Design review of a nanobody against a Complex 1 LYR protein

An arginine with both hydrophobic and basic neighbors marks this helical site on the Complex 1 LYR protein domain-containing protein from Neoptera. All structures here are computed models of target and binder, and all outcomes are predictions drawn from them, not measurements.

Target sequence, possibly one domain of the protein: MPAPGKLQVLTLYKALLREASKFPAYNFRMYGLRRVRDGFKINKSITDEAKIIEKYEEGIKSLDIIKRQVVISSLFRTDTLVIEKMQ

Starting nanobody, numbered sequentially along the chain: QVQLQESGGGLVQAGGSLRLSCAASGTIYDDDLMGWYRQAPGKERELVASIIFEDNINYADSVKGRFTISRDNAKNTVYLQMNSLKPEDTAVYYCAVERLIPLSDDDEYYYWGQGTQVTVSS

The two are predicted to dock like this:
């Protein structure tokens, strides 16, 4: 499968930020936003296409997990976020 | 690159109102975390209010219900409406942008204004 382009990767990071911003607890929300920022900082220098594909697919899975955790967090105010398991 | 210019500070009596503005000289994205911070003499700088994606807003407990943050993307400007001002609100107010996805090598993660003085007399 071809490596995602720069625009696709940026769109994914923006989607991750938008979902993380939905956490109702401020500390979770800020932690989530900054973990996404840190992931971008680390991964933006990756040039190996196979590694880019791997990180992109991990990001897609993380986006889906974050969406579910936002729903759960709104119901139960959980202290643990999936974005703590992201790099 | 982003440069930030605060305006709207001044001297006001307790109970009064002020509106702070922060004009940005570069592009501000909806995924930028924008905020107002304040620092009173001898105290650490503290968050007053922040906004991301136009609808994700946070306020410090001490200003909740009295202050309102907003942004106007067409004017590249963020505002802080301050009502029911108290002497405890006296501080230098700083506008800040945290860029969560810096797109160019010239981008930084944080941009700060120079601050505007707000003084609330009793």
């Amino acid at each position: 499968m071809p490596a995602p382009g720069k625009l696709q990767v940026l769109t994914l990071y923006k989607a991750l930020l938008r979902e993380a911003s939905k956490f109702p607890a401020y500390n979770f929300r800020m932690y989530g936003l900054r973990r996404v920022r840190d992931g971008f900082k680390i991964n933006k220098s990756i040039t190996d296409e196979a590694k880019i594909i791997e990180k992109y697919e991990e990001g897609i899975k993380s986006l889906d997990i974050i969406k579910r955790q936002v729903v759960i967090s709104s119901l139960f105010r959980t202290d643990t976020l999936v974005i703590e398991k992201m790099q | 690159q982003v440069q930030l210019q605060e305006s709207g500070g001044g001297l006001v009596q307790a109970g009064g109102s002020l509106r702070l503005s922060c004009a940005a000289s570069g592009t501000i994205y909806d995924d930028d975390l924008m905020g107002w911070y304040r620092q009173a003499p001898g105290k650490e700088r503290e968050l007053v209010a922040s906004i991301i994606f136009e609808d994700n807003i946070n306020y410090a407990d001490s200003v909740k219900g009295r202050f309102t943050i907003s942004r106007d993307n067409a004017k590249n400007t963020v505002y802080l409406q301050m009502n029911s001002l108290k002497p405890e609100d006296t501080a230098v107010y700083y506008c800040a942008v945290e860029r969560l996805i810096p797109l160019s090598d010239d981008d930084e993660y944080y941009y700060w204004g120079q601050g505007t003085q707000v003084t609330v007399s009793s």

That arginine is target R37, which initially meets binder residues E98, L100, Y109 and Y110. Each mutant is made from the best nanobody so far, called the template, and compared with it.

1. F53I changes a CDR2 ring that rests against target L17, R18 and S21. The mutant ranks far lower. It has no reliable pose, perhaps because the smaller, branched isoleucine cannot cover the same surface.

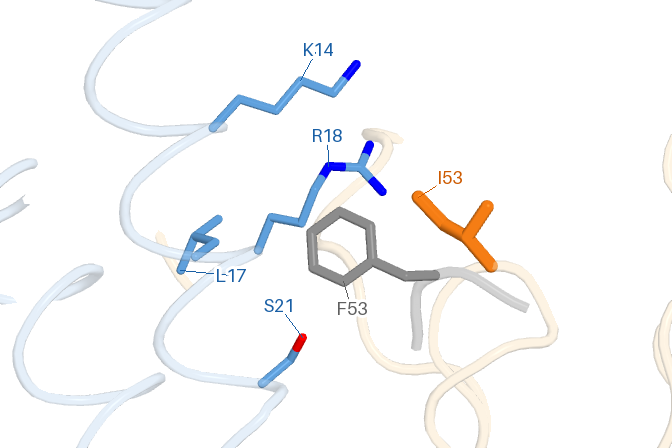
F53I overlaid on the earlier pose near target K14, L17, R18 and S21, with the old side chain gray, the new one orange and target residues blue. Throughout, dashed lines are the polar contacts of just the one model drawn; the text goes by what most predictions agree on, which may be fewer bonds.

2. I101W enlarges a CDR3 residue lying against target Y13, L17 and F40. Computed binding goes down sharply. No convincing placement emerges, and the indole may be too bulky for this patch.

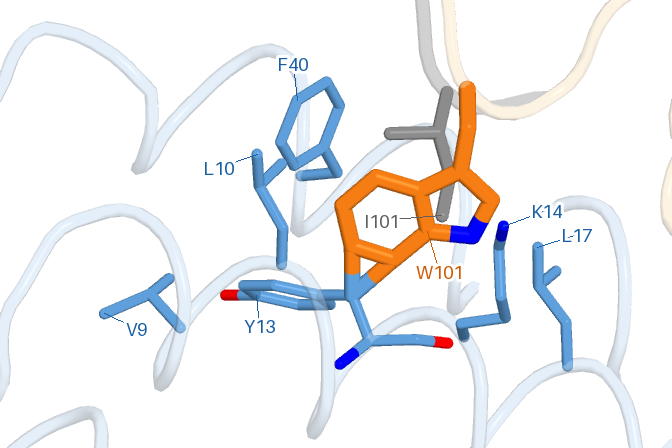
I101W with target V9, L10, Y13, K14, L17 and F40.

3. S50A removes the hydroxyl from a CDR2 serine that only grazes target Y26. This mutant ranks lower. Its placement is uncertain, and so marginal a contact does not explain the loss.

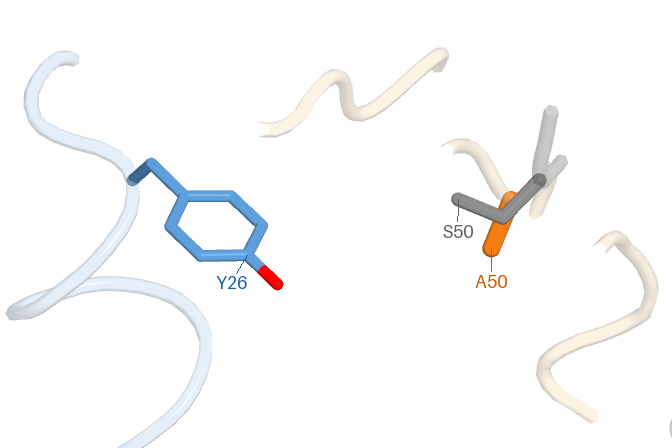
S50A beside target Y26.

4. Y109K replaces a CDR3 tyrosine that leans on target R37 and K41. The modelled interface deteriorates. The lysine sits near those same positive residues, which suggests repulsion. Binder P102 gains contacts with target K41 and K44, but binder D30, I52 and Y110 lose their interactions with target R18, L33 and R37, respectively.

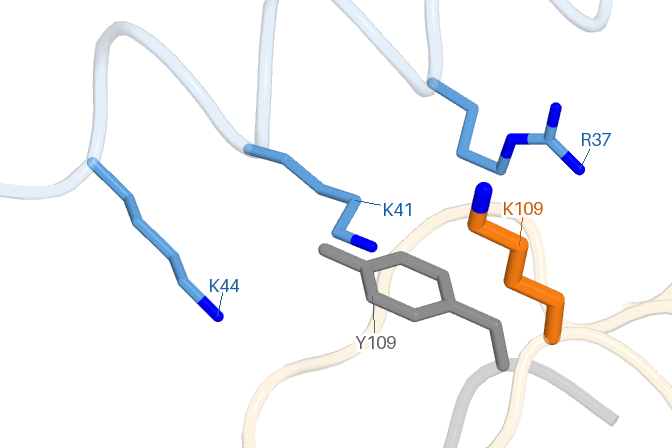
Y109K with target R37, K41 and K44.

5. E98M removes a CDR3 carboxylate that forms salt bridges with target R34 and R37. The replacement is predicted to stabilize the complex, and this mutant becomes the template. Methionine lies against target M30, and that nonpolar contact may be worth more than ion pairs that are costly to desolvate. Binder D31 trades its contact with target L17 for a salt bridge to K14, and the backbone of binder P102 hydrogen-bonds to target K44. Binder D30 loses target R18, and binder I52 loses target L33.

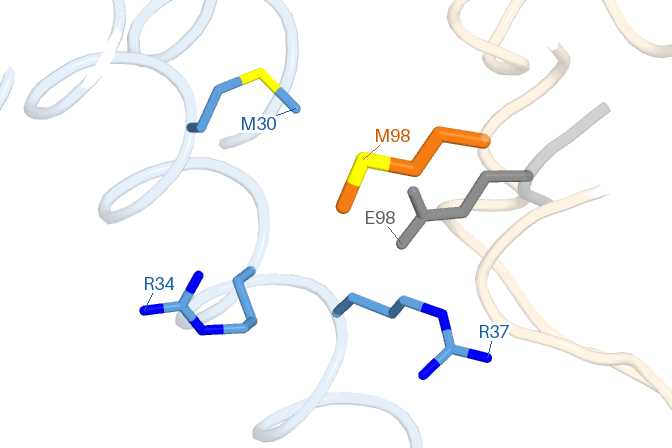
E98M with target M30, R34 and R37.

6. L33K puts a charge in CDR1 where the binder's leucine contacts target M30. It is expected to reduce affinity greatly. No dependable pose results, plausibly because lysine gives up hydrophobic contact and brings positive charge to a basic face.

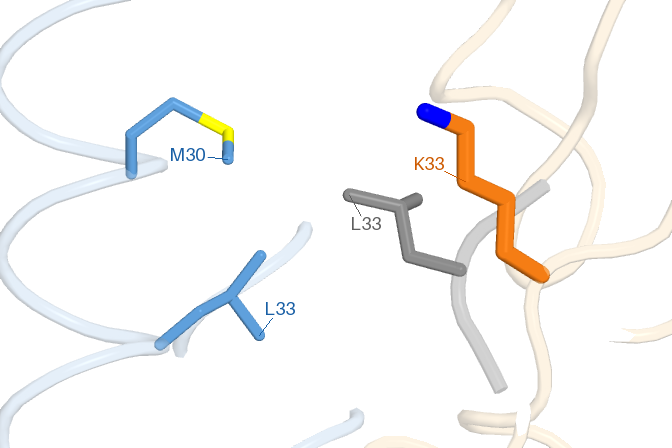
Binder L33K with target M30 and L33.

7. S104H enlarges a CDR3 serine that just brushes target K44. The mutant ranks far below the template. Its binding mode is unresolved, and the contacts offer no clear reason.

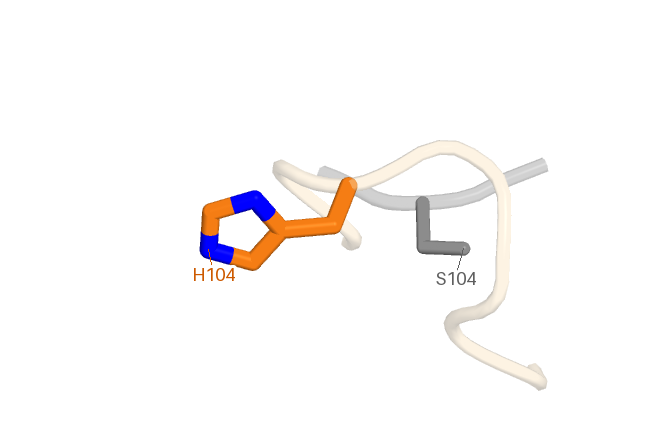
S104H, with no target residue near enough to draw.

8. I52D makes an acid of a CDR2 isoleucine that now has only a glancing contact with target S21. Computed binding falls steeply. The complex has no well-defined arrangement. Direct contacts explain little, though isoleucine might support the loop's shape.

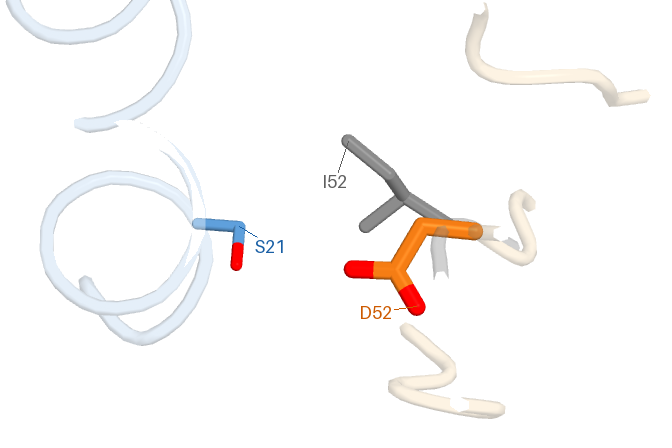
I52D overlaid on the earlier pose beside target S21.

9. L33R and E108I together replace the binder leucine on target M30 and a CDR3 glutamate with no lasting target contact. The pair is predicted to destabilize the complex severely, and no trustworthy pose is found. The result resembles L33K and fits a dislike of positive charge there, although E108I may contribute.

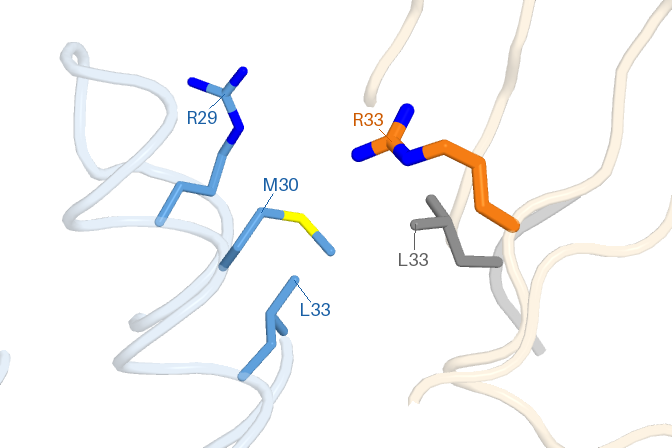
Binder L33R with target R29, M30 and L33.

10. P102K replaces a CDR3 proline that touches target F40 and hydrogen-bonds through its backbone to K44. The mutant ranks much lower and cannot be placed with confidence. Lysine may both loosen the loop and repel nearby basic residues.

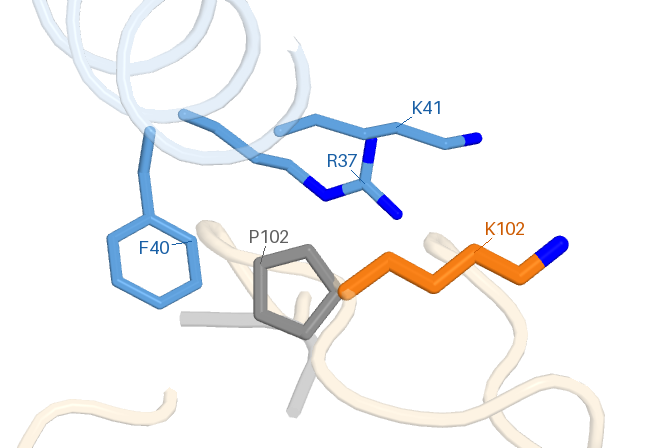
P102K overlaid on the earlier pose with target R37, F40 and K41.

11. D30E and D31Y alter neighboring CDR1 aspartates, each salt-bridged to target K14. Predicted affinity drops substantially, and the pose is left uncertain. Lengthening one acid and removing the other could spoil the pairing with K14, but their effects cannot be separated.

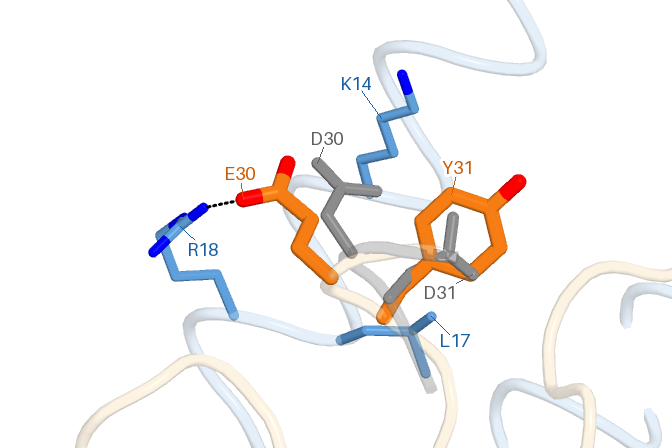
D30E and D31Y with target K14, L17 and R18.

12. F53Y adds a hydroxyl to the ring on target L17 and R18, while E108T changes a residue without a steady target partner. Computed binding goes down a long way, with no settled pose. The hydroxyl may fit poorly, or losing an acid may weaken attraction to this basic surface.

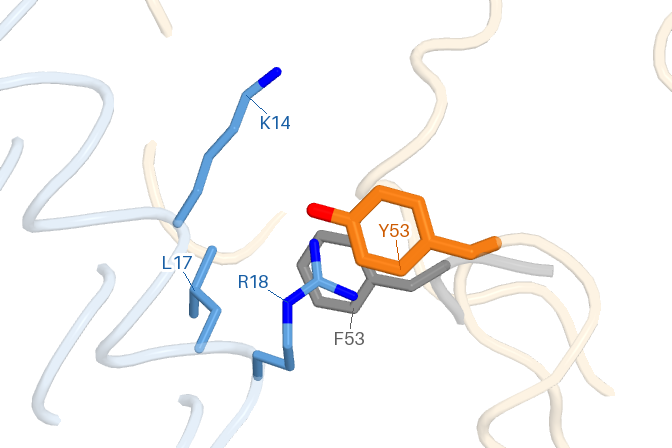
F53Y overlaid on the earlier pose with target K14, L17 and R18.

13. D107E lengthens a CDR3 acid that makes no persistent target contact. The mutant ranks far lower. It lacks a reliable placement, and the contacts do not account for so large an effect.

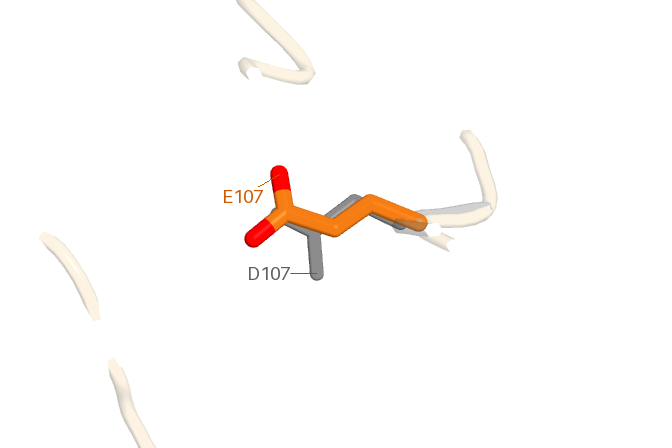
D107E overlaid on the earlier pose, with no target residue near enough to draw.

14. I101L and Y110D change the CDR3 isoleucine on target L17 and F40 and a tyrosine that now only skims target M30. The modelled interface improves, and both replacements join E98M in the template. L101 reaches target Y13 as well as L17 and F40, while D110 forms a salt bridge with target R37. Binder Y109 gains a hydrogen bond to target K41, and binder L100 loses contact with R37. Better hydrophobic fit and the new ion pair are both plausible causes, and neither is isolated.

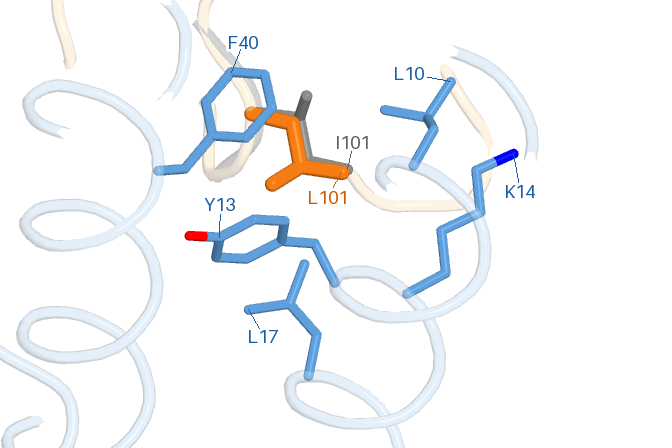
I101L with target L10, Y13, K14, L17 and F40.

15. M98E and L101I restore the starting residues where methionine contacts target M30 and R34 and leucine contacts target Y13, L17 and F40. The modelled interface deteriorates greatly. E98 regains salt bridges to R34 and R37 but leaves M30, and I101 loses Y13. Binder L100 returns to target R37, while binder R99 and P102 lose their interactions with it and binder Y37 loses a hydrogen bond to target Y26. D110 is thus not enough to hold the gain. Lost hydrophobic contact is a likely cause, though the share of each replacement is unknown.

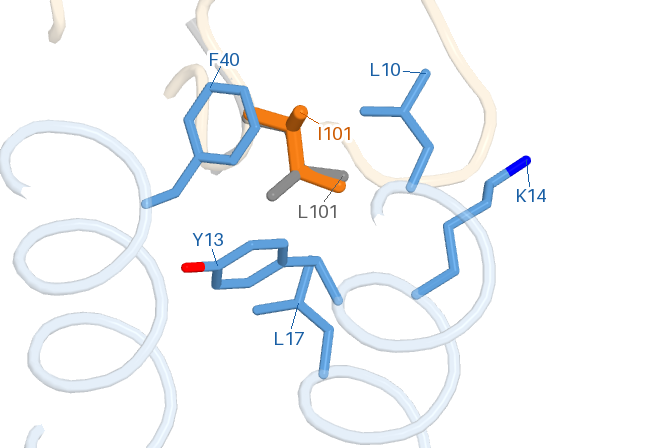
L101I with target L10, Y13, K14, L17 and F40.

16. D55N neutralizes a CDR2 acid at the fringe of target R18, and L100E charges a CDR3 position nestled against target L17 and L33. A large reduction in affinity is expected. No credible pose emerges. A carboxylate against leucines is the more obvious suspect, but D55N may also matter.

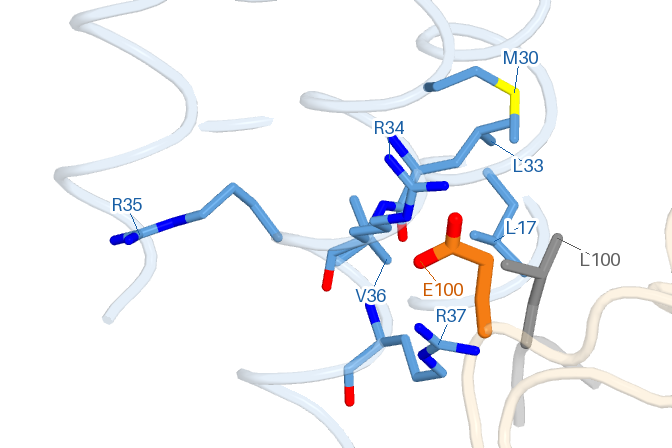
L100E overlaid on the earlier pose with target L17, M30, L33, R34, R35, V36 and R37.

The best design overall is mutant 14, carrying E98M, I101L and Y110D. It ranks far higher than the start, and its interface is predicted with moderate confidence.

Final sequence: QVQLQESGGGLVQAGGSLRLSCAASGTIYDDDLMGWYRQAPGKERELVASIIFEDNINYADSVKGRFTISRDNAKNTVYLQMNSLKPEDTAVYYCAVMRLLPLSDDDEYDYWGQGTQVTVSS

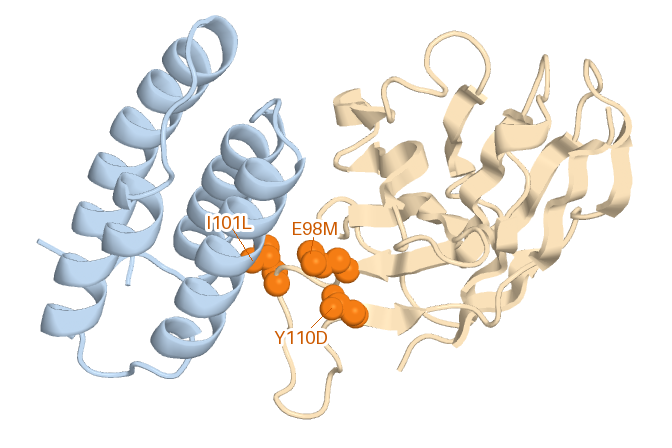
The final complex, with the target pale blue, the binder pale orange and side chains that differ from the start as orange spheres.

The predictions favor a binder that covers this target's nonpolar surface with well-fitted hydrophobic side chains. Binder L33 and M98 meet target M30, binder F53 and L100 cover target L17, and binder L101 and P102 lie on target F40. Methionine is preferred to glutamate at 98, even at the cost of salt bridges. The favored design places its acids around this core, with D30 and D31 at target K14, D105 at target K44 and D110 at target R37, and keeps Y109 against target R37 and K41. Support for L101 and D110 comes only from paired replacements.

The predictions argue against positive charge at binder positions 33, 102 and 109, an acid at 52 and probably at 100, tryptophan at 101 and isoleucine at 53. They also favor keeping binder S50, S104 and D107, where the replacements tried are costly despite little or no target contact.